# Fitting a minibinder to an anti-sigma factor antagonist

How can a small protein cover exposed methionine, valine and leucine side chains while also accommodating the arginines and glutamates beside them? That is the problem posed by this largely helical site on an anti-sigma factor antagonist from Chloroflexota.

Target sequence: MEIYSSDQGGVMVLVARGRIDSMSAAKLGQALSEHISGSVSHLVLDLAGVDYMSSAGLRELVNALKKVKRIGGDLRLSQPTRRVREVMEMAGLDTIFLIFDTSVDAVESY

Starting 65-residue minibinder: MYKRFIELLFKAIENEISEEEIKELRNLMKSLGFENEFAYYKDGKLYSFYIDKETGELSVTSYKV

This is the structural model for those sequences.
Amino acid sequence: MEIYSSDQGGVMVLVARGRIDSMSAAKLGQALSEHISGSVSHLVLDLAGVDYMSSAGLRELVNALKKVKRIGGDLRLSQPTRRVREVMEMAGLDTIFLIFDTSVDAVESY
Amino acid sequence: MYKRFIELLFKAIENEISEEEIKELRNLMKSLGFENEFAYYKDGKLYSFYIDKETGELSVTSYKV
């Protein structure tokens, strides 16, 4: 699993690629948490390249959302693949995350 | 399929799930592409459902989101 970040006009966009399984979920959580510190954080996680999301990965997303909400920010999601979108909906997580069809839409939503 | 899956998760949360229903839940998780664990958000809590691969025992934990 690869992940990188870039600042898009005050919004931190993280792009994940590969499988987010029990072995890589911690790396995702660490990358998200790295940008949730000391100030309001507006984050977008681009999921276009993610073809698998484990329960551990889902928990890391929820943990990051909880953390960023405490400091007045948000974590918004973009471009989930059909499989990842399905898993999130089955897990009821589509009710607490804002999910966008493109990263441009997610960034502009801030 | 999703209706029965969700129904079994609710039974597990309420501690009203039978051993036969735990086996059914395990089979549904596999057919849906999960291993022995599933995360589910409801009413401000994130639940984790774990079915031990060796014993078949179901564990349910949660924390407030």

All structures and outcomes here come from computation, not from experiment. Each mutant is made from the baseline, the best binder so far.

## L46→Y

Does the L46→Y mutant retain, exceed or fall short of the baseline's binding?

It is predicted to fall far short. Binder L46, on strand 2, rests against target R59 and V62. Tyrosine may be too bulky there, but the mutant cannot be placed reliably enough to tell.

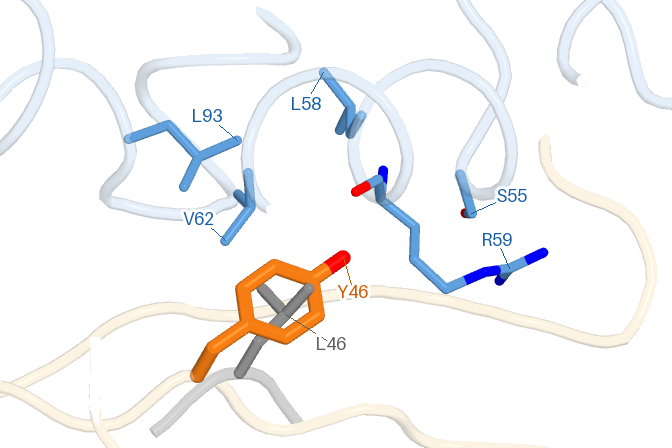
L46→Y near target R59 and V62, with the old side chain gray, the new one orange and target residues blue. Dashes in these pictures mark polar contacts in a single prediction; only those that persist from model to model count as bonds in the text.

## E37→S and F38→M

Are E37→S and F38→M harmful or helpful?

Harmful, by prediction. On strand 1, E37 forms a salt bridge with target R59, while F38 covers target M90 and A91. The mutant's placement is uncertain, and either edit could be responsible.

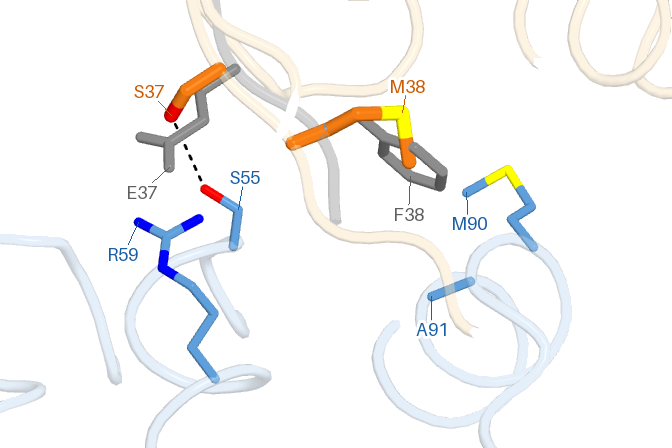
E37→S and F38→M beside target S55, R59, M90 and A91.

## G33→D and Y63→L

Do G33→D and Y63→L make a weaker or stronger partner?

Neither, in the model, so the baseline stays. Loop residue D33 gains a backbone hydrogen bond to target R83, while leucine on strand 3 gives up tyrosine's bond to target N63. Gains and losses may cancel.

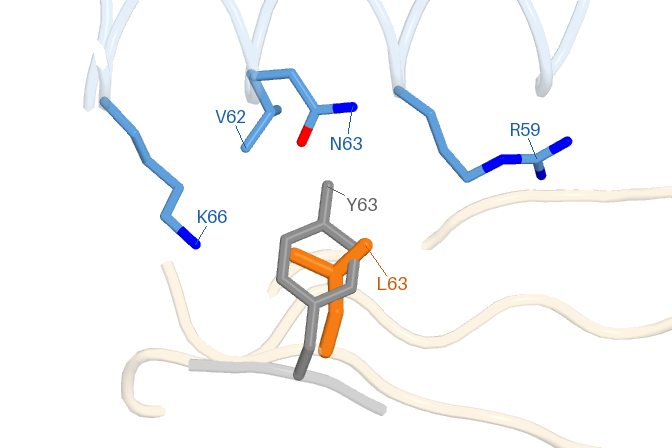
Y63→L beside target N63 and K66.

## F34→H and Y63→I

With F34→H and Y63→I, does binding hold, rise or fall?

It is expected to fall, and no dependable arrangement emerges. In the baseline, loop residue F34 lies against target V87 and M90, and Y63 bonds to target N63. Since the previous mutant tolerates losing Y63, the more polar histidine is the likelier cause.

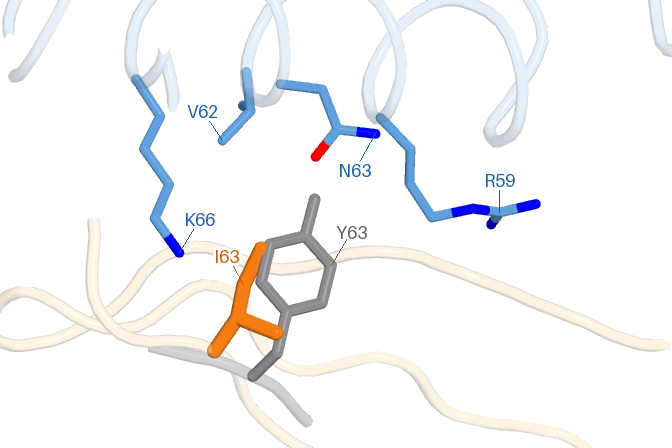
Y63→I near target V62, N63 and K66.

## F38→M and K64→P

Is pairing F38→M with K64→P helpful or harmful?

Harmful, the model suggests. M38 loses the ring's contacts with target M90 and A91, and proline on strand 3 loses K64's backbone hydrogen bond to target K66. The salt bridge to target R59 also disappears.

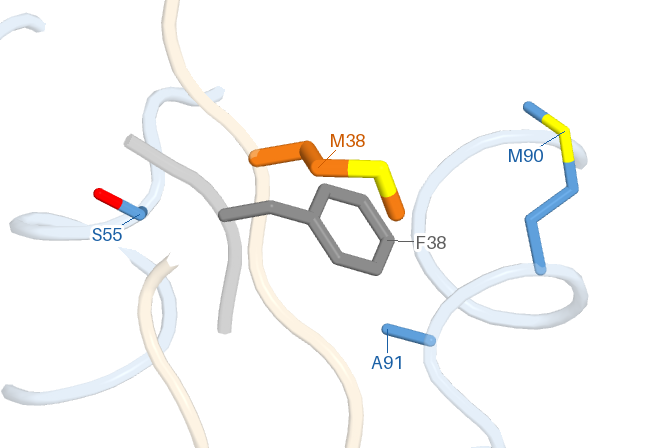
F38→M near target S55, M90 and A91.

## Y2→E and S48→N

Is the mutant with Y2→E and S48→N a weaker or stronger partner?

Stronger, by prediction, and both edits join the baseline. On helix 1, E2 still touches target M90 but loses tyrosine's hydrogen bond to target E86. On strand 2, N48 hydrogen-bonds to target R59, which the shorter serine hardly reaches. That reach may help, though the edits are not tested separately.

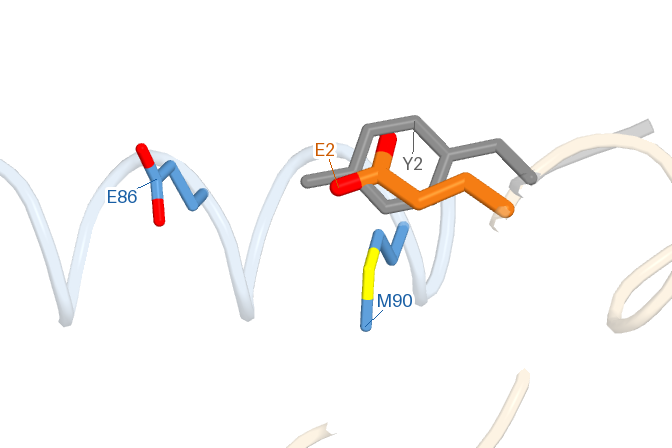
Y2→E beside target E86 and M90.

## E2→F and E37→Q

Do E2→F and E37→Q preserve, raise or lower binding?

They lower predicted binding. F2 touches target M90 as glutamate does, while Q37 trades the salt bridge with target R59 for a hydrogen bond. This pair alone cannot show which change matters.

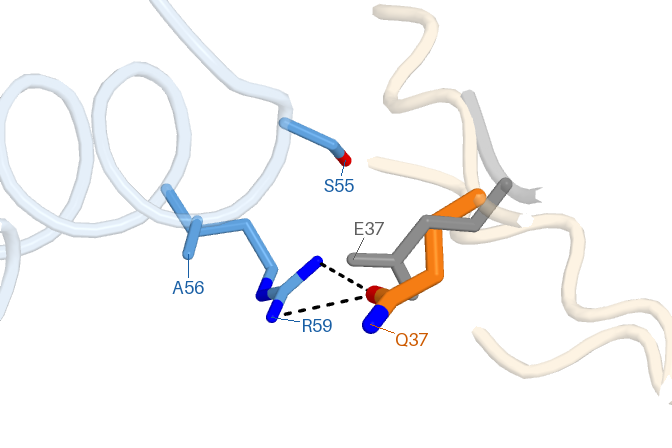
E37→Q near target S55, A56 and R59.

## Y40→R

Is Y40→R harmful or helpful?

Very helpful, as computed, and it is carried forward. On strand 1, tyrosine lies against target M90 and A91. Arginine hydrogen-bonds to the backbone of target E89 and M90 and rests on A91 and G92. Its positive tip probably suits the carbonyl oxygens exposed near this helix's end.

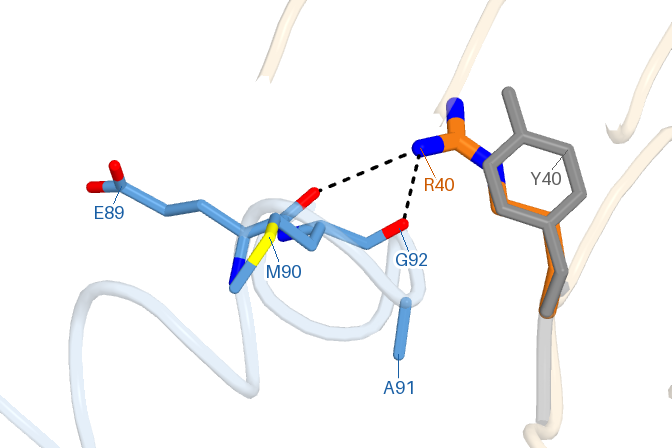
Y40→R beside target E89, M90, A91 and G92.

## F38→T and L46→I

Do F38→T and L46→I weaken or strengthen the pairing?

They are predicted to weaken it greatly. T38 loses phenylalanine's contacts with target L58, M90 and A91, while I46 keeps target V62 but not R59. Both changes plausibly loosen the packing.

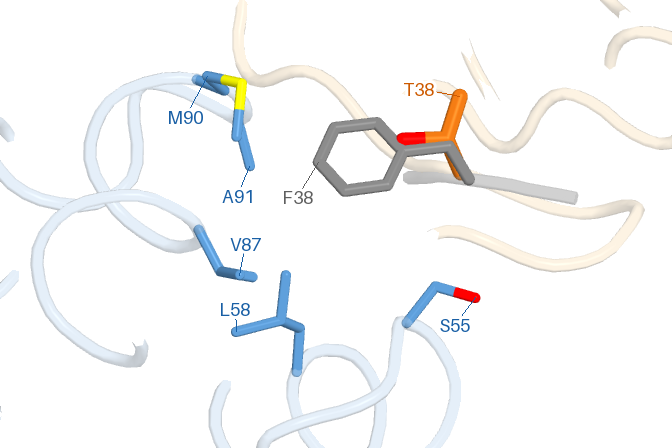
F38→T near target L58, M90 and A91.

## I6→Y and R40→A

With I6→Y and R40→A, does the binder match, beat or trail the baseline?

It trails far behind in the model. On helix 1, Y6 replaces isoleucine's packing against target M90 with a hydrogen bond to that residue's backbone. Alanine cannot supply arginine's bonds to target E89 and M90, a likely cost.

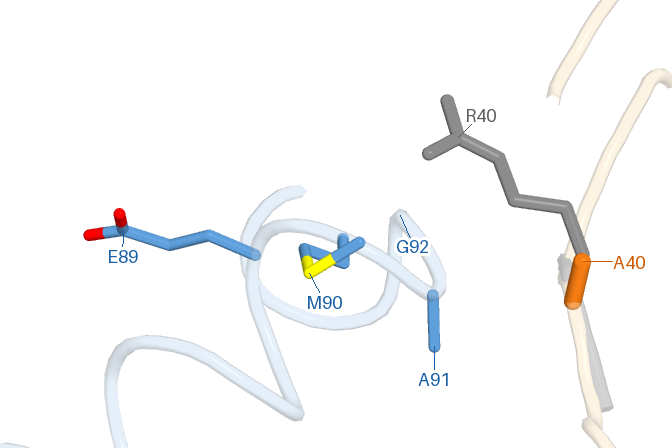
R40→A beside target E89 through G92.

## I6→L and E37→L

Do I6→L and E37→L help or hurt?

They are predicted to hurt badly. Baseline I6 touches target M90, and E37 pairs with target R59. Leucine changes the shape of one and removes the charge of the other, but without a trustworthy complex the cause stays open.

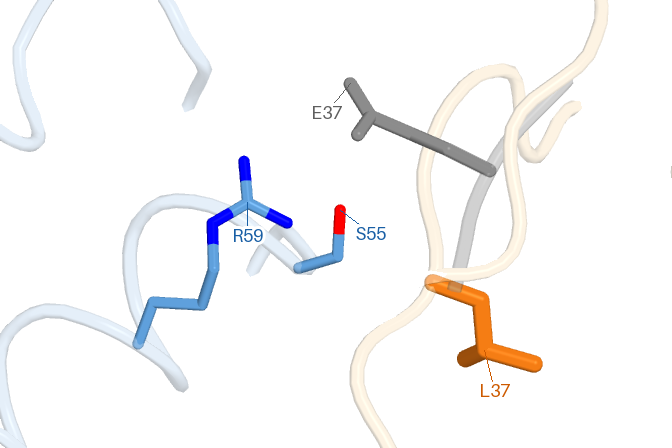
E37→L, laid onto the earlier design's pose, near target S55 and R59.

## E2→R and R40→Y

Do E2→R and R40→Y give a stronger or weaker partner?

Much weaker, by prediction. R2 keeps contact with target M90 and removes a like-charge encounter with target E86. Y40 returns to target M90 and A91 without arginine's hydrogen bonds, whose loss probably dominates, given the effect of Y40→R alone.

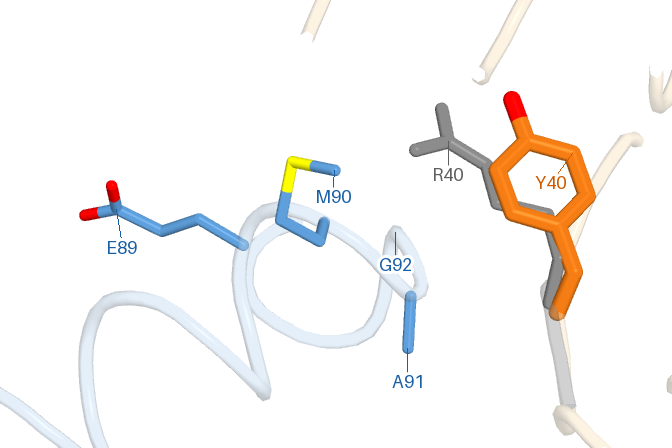
R40→Y beside target E89, M90 and A91.

## F34→E

Does F34→E maintain, improve or reduce binding?

It reduces modelled binding. Glutamate leaves target V87 and M90 and hydrogen-bonds to target Y52 and S55. These polar contacts apparently do not repay the loss of a ring against nonpolar surface.

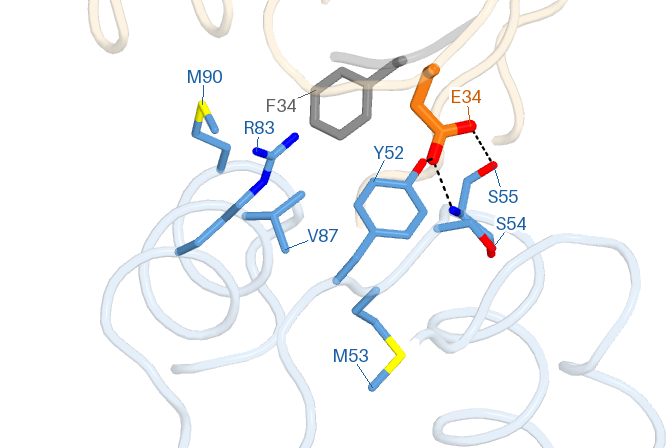
F34→E among target Y52, S55, V87 and M90.

## F10→L and F38→S

Are F10→L and F38→S helpful or harmful?

Harmful, as computed. Position 10, on helix 1, has no lasting target contact with either side chain. Small, polar S38 loses target L58, M90 and A91, the likelier explanation, although L10 could affect the binder's fold.

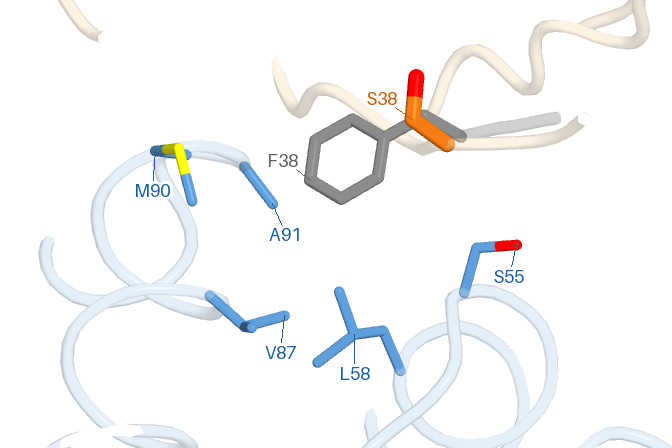
F38→S near target L58, M90 and A91.

## E2→W and F34→I

Is the binder weaker or stronger with E2→W and F34→I?

Far weaker, the model predicts. W2 keeps target M90 and gains a hydrogen bond to target E86, but I34 loses target V87 and M90. Hydrophobicity alone may not replace phenylalanine's shape.

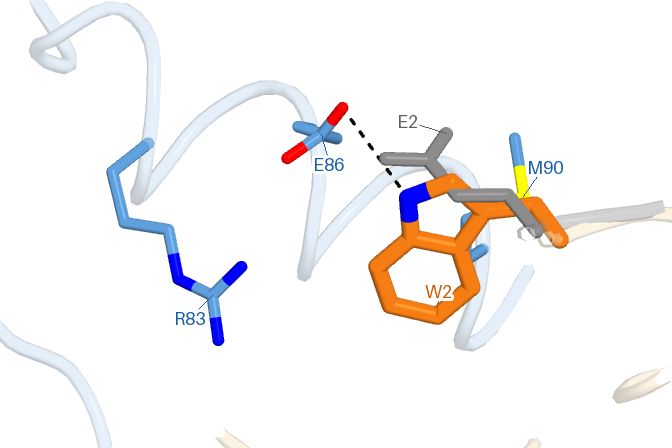
E2→W near target R83, E86 and M90.

## Y63→T and V65→Y

Does the mutant with Y63→T and V65→Y equal, exceed or fall short of the baseline?

It is predicted to fall short. The terminal Y65 extends valine's contact with target V62 to K66 and I96, while T63 loses the bond to target N63. That loss is tolerated in an earlier mutant, so the contacts offer no clear explanation.

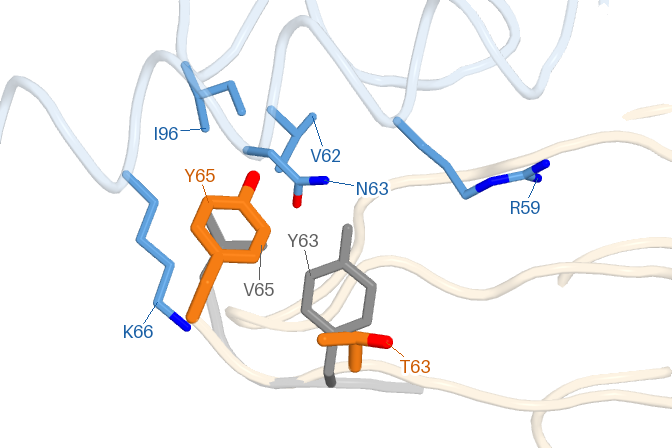
Y63→T and V65→Y near target V62, N63, K66 and I96.

## E37→Q

Is E37→Q alone harmful or helpful?

Neither, by prediction, and E37 stays. Glutamine replaces the salt bridge with hydrogen bonds to target S55 and R59, so the charge seems dispensable. This points to E2→F in the earlier pair, though the baseline has since changed.

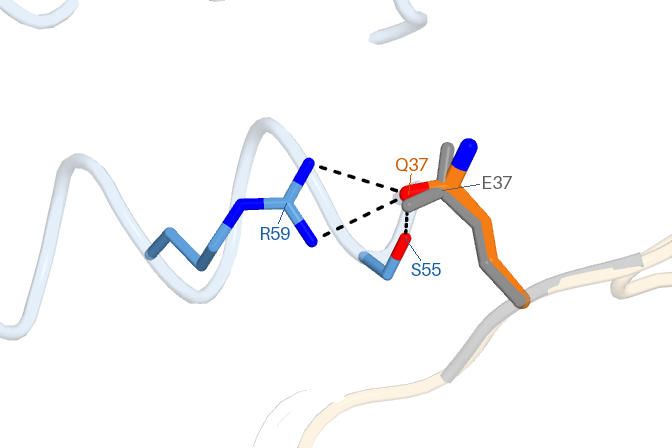
E37→Q beside target S55 and R59.

## F5→I and E37→P

Do F5→I and E37→P strengthen or weaken binding?

They are expected to weaken it sharply. On helix 1, I5 preserves contact with target M90. P37 makes a backbone hydrogen bond to target S55 but loses target R59, and binder F38 loses target L58. Proline may distort the strand.

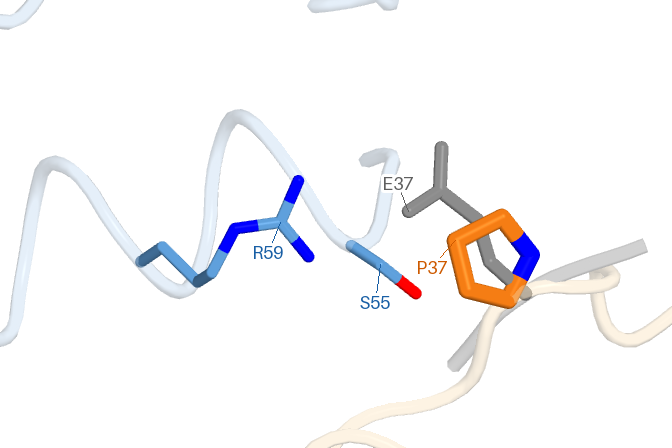
E37→P beside target S55 and R59.

## I6→V and A39→V

With I6→V and A39→V, does binding match, exceed or fall below the baseline's?

It is predicted to exceed it, and both edits are kept. V6 still touches target M90. On strand 1, V39 settles against target S55, L58 and R59, which alanine only grazes, and binder F38 gains target V87. Filling that space plausibly helps, though neither edit is isolated.

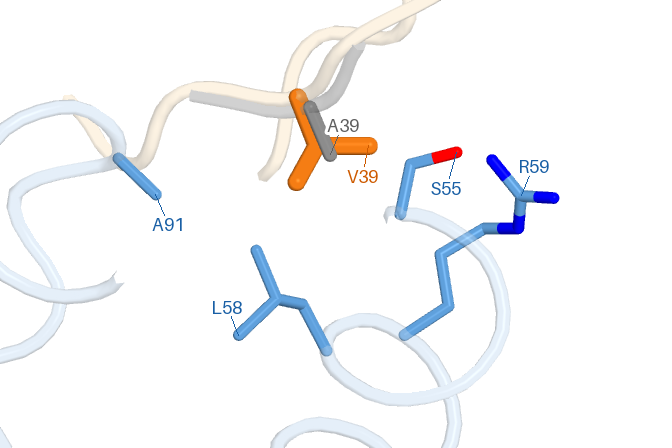
A39→V among target S55, L58, R59 and A91.

## The design with Y2→E, I6→V, A39→V, Y40→R and S48→N

The best design overall has a confidently modelled interface and is predicted to bind far better than the start.

Final sequence: MEKRFVELLFKAIENEISEEEIKELRNLMKSLGFENEFVRYKDGKLYNFYIDKETGELSVTSYKV

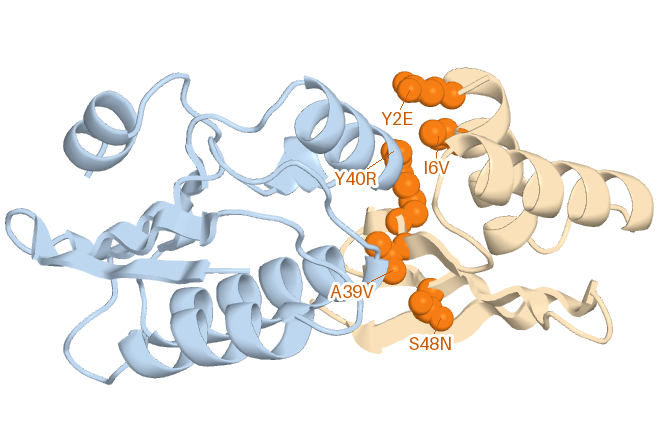
The final complex, with the target pale blue, the binder pale orange and side chains that differ from the start as orange spheres.

What does this target want from a binder?

The predictions favor nonpolar cover for target L58, V87, M90 and A91, supplied by binder F34 and F38, with F5 and V6 alongside. Compact V39 and L46 extend that packing toward target R59 and V62. The clearest single gain is binder R40, which donates hydrogen bonds to the target backbone, next to the backbone bond between binder Y41 and target A91. Around target R59, the favored designs offer hydrogen-bond acceptors: glutamate or glutamine at binder position 37 and asparagine at 48.

The predictions argue against tyrosine at binder position 46 and glutamate at 34. On the less direct evidence of paired edits, they also disfavor giving up F38 or R40, other replacements for F34, and leucine or proline at 37.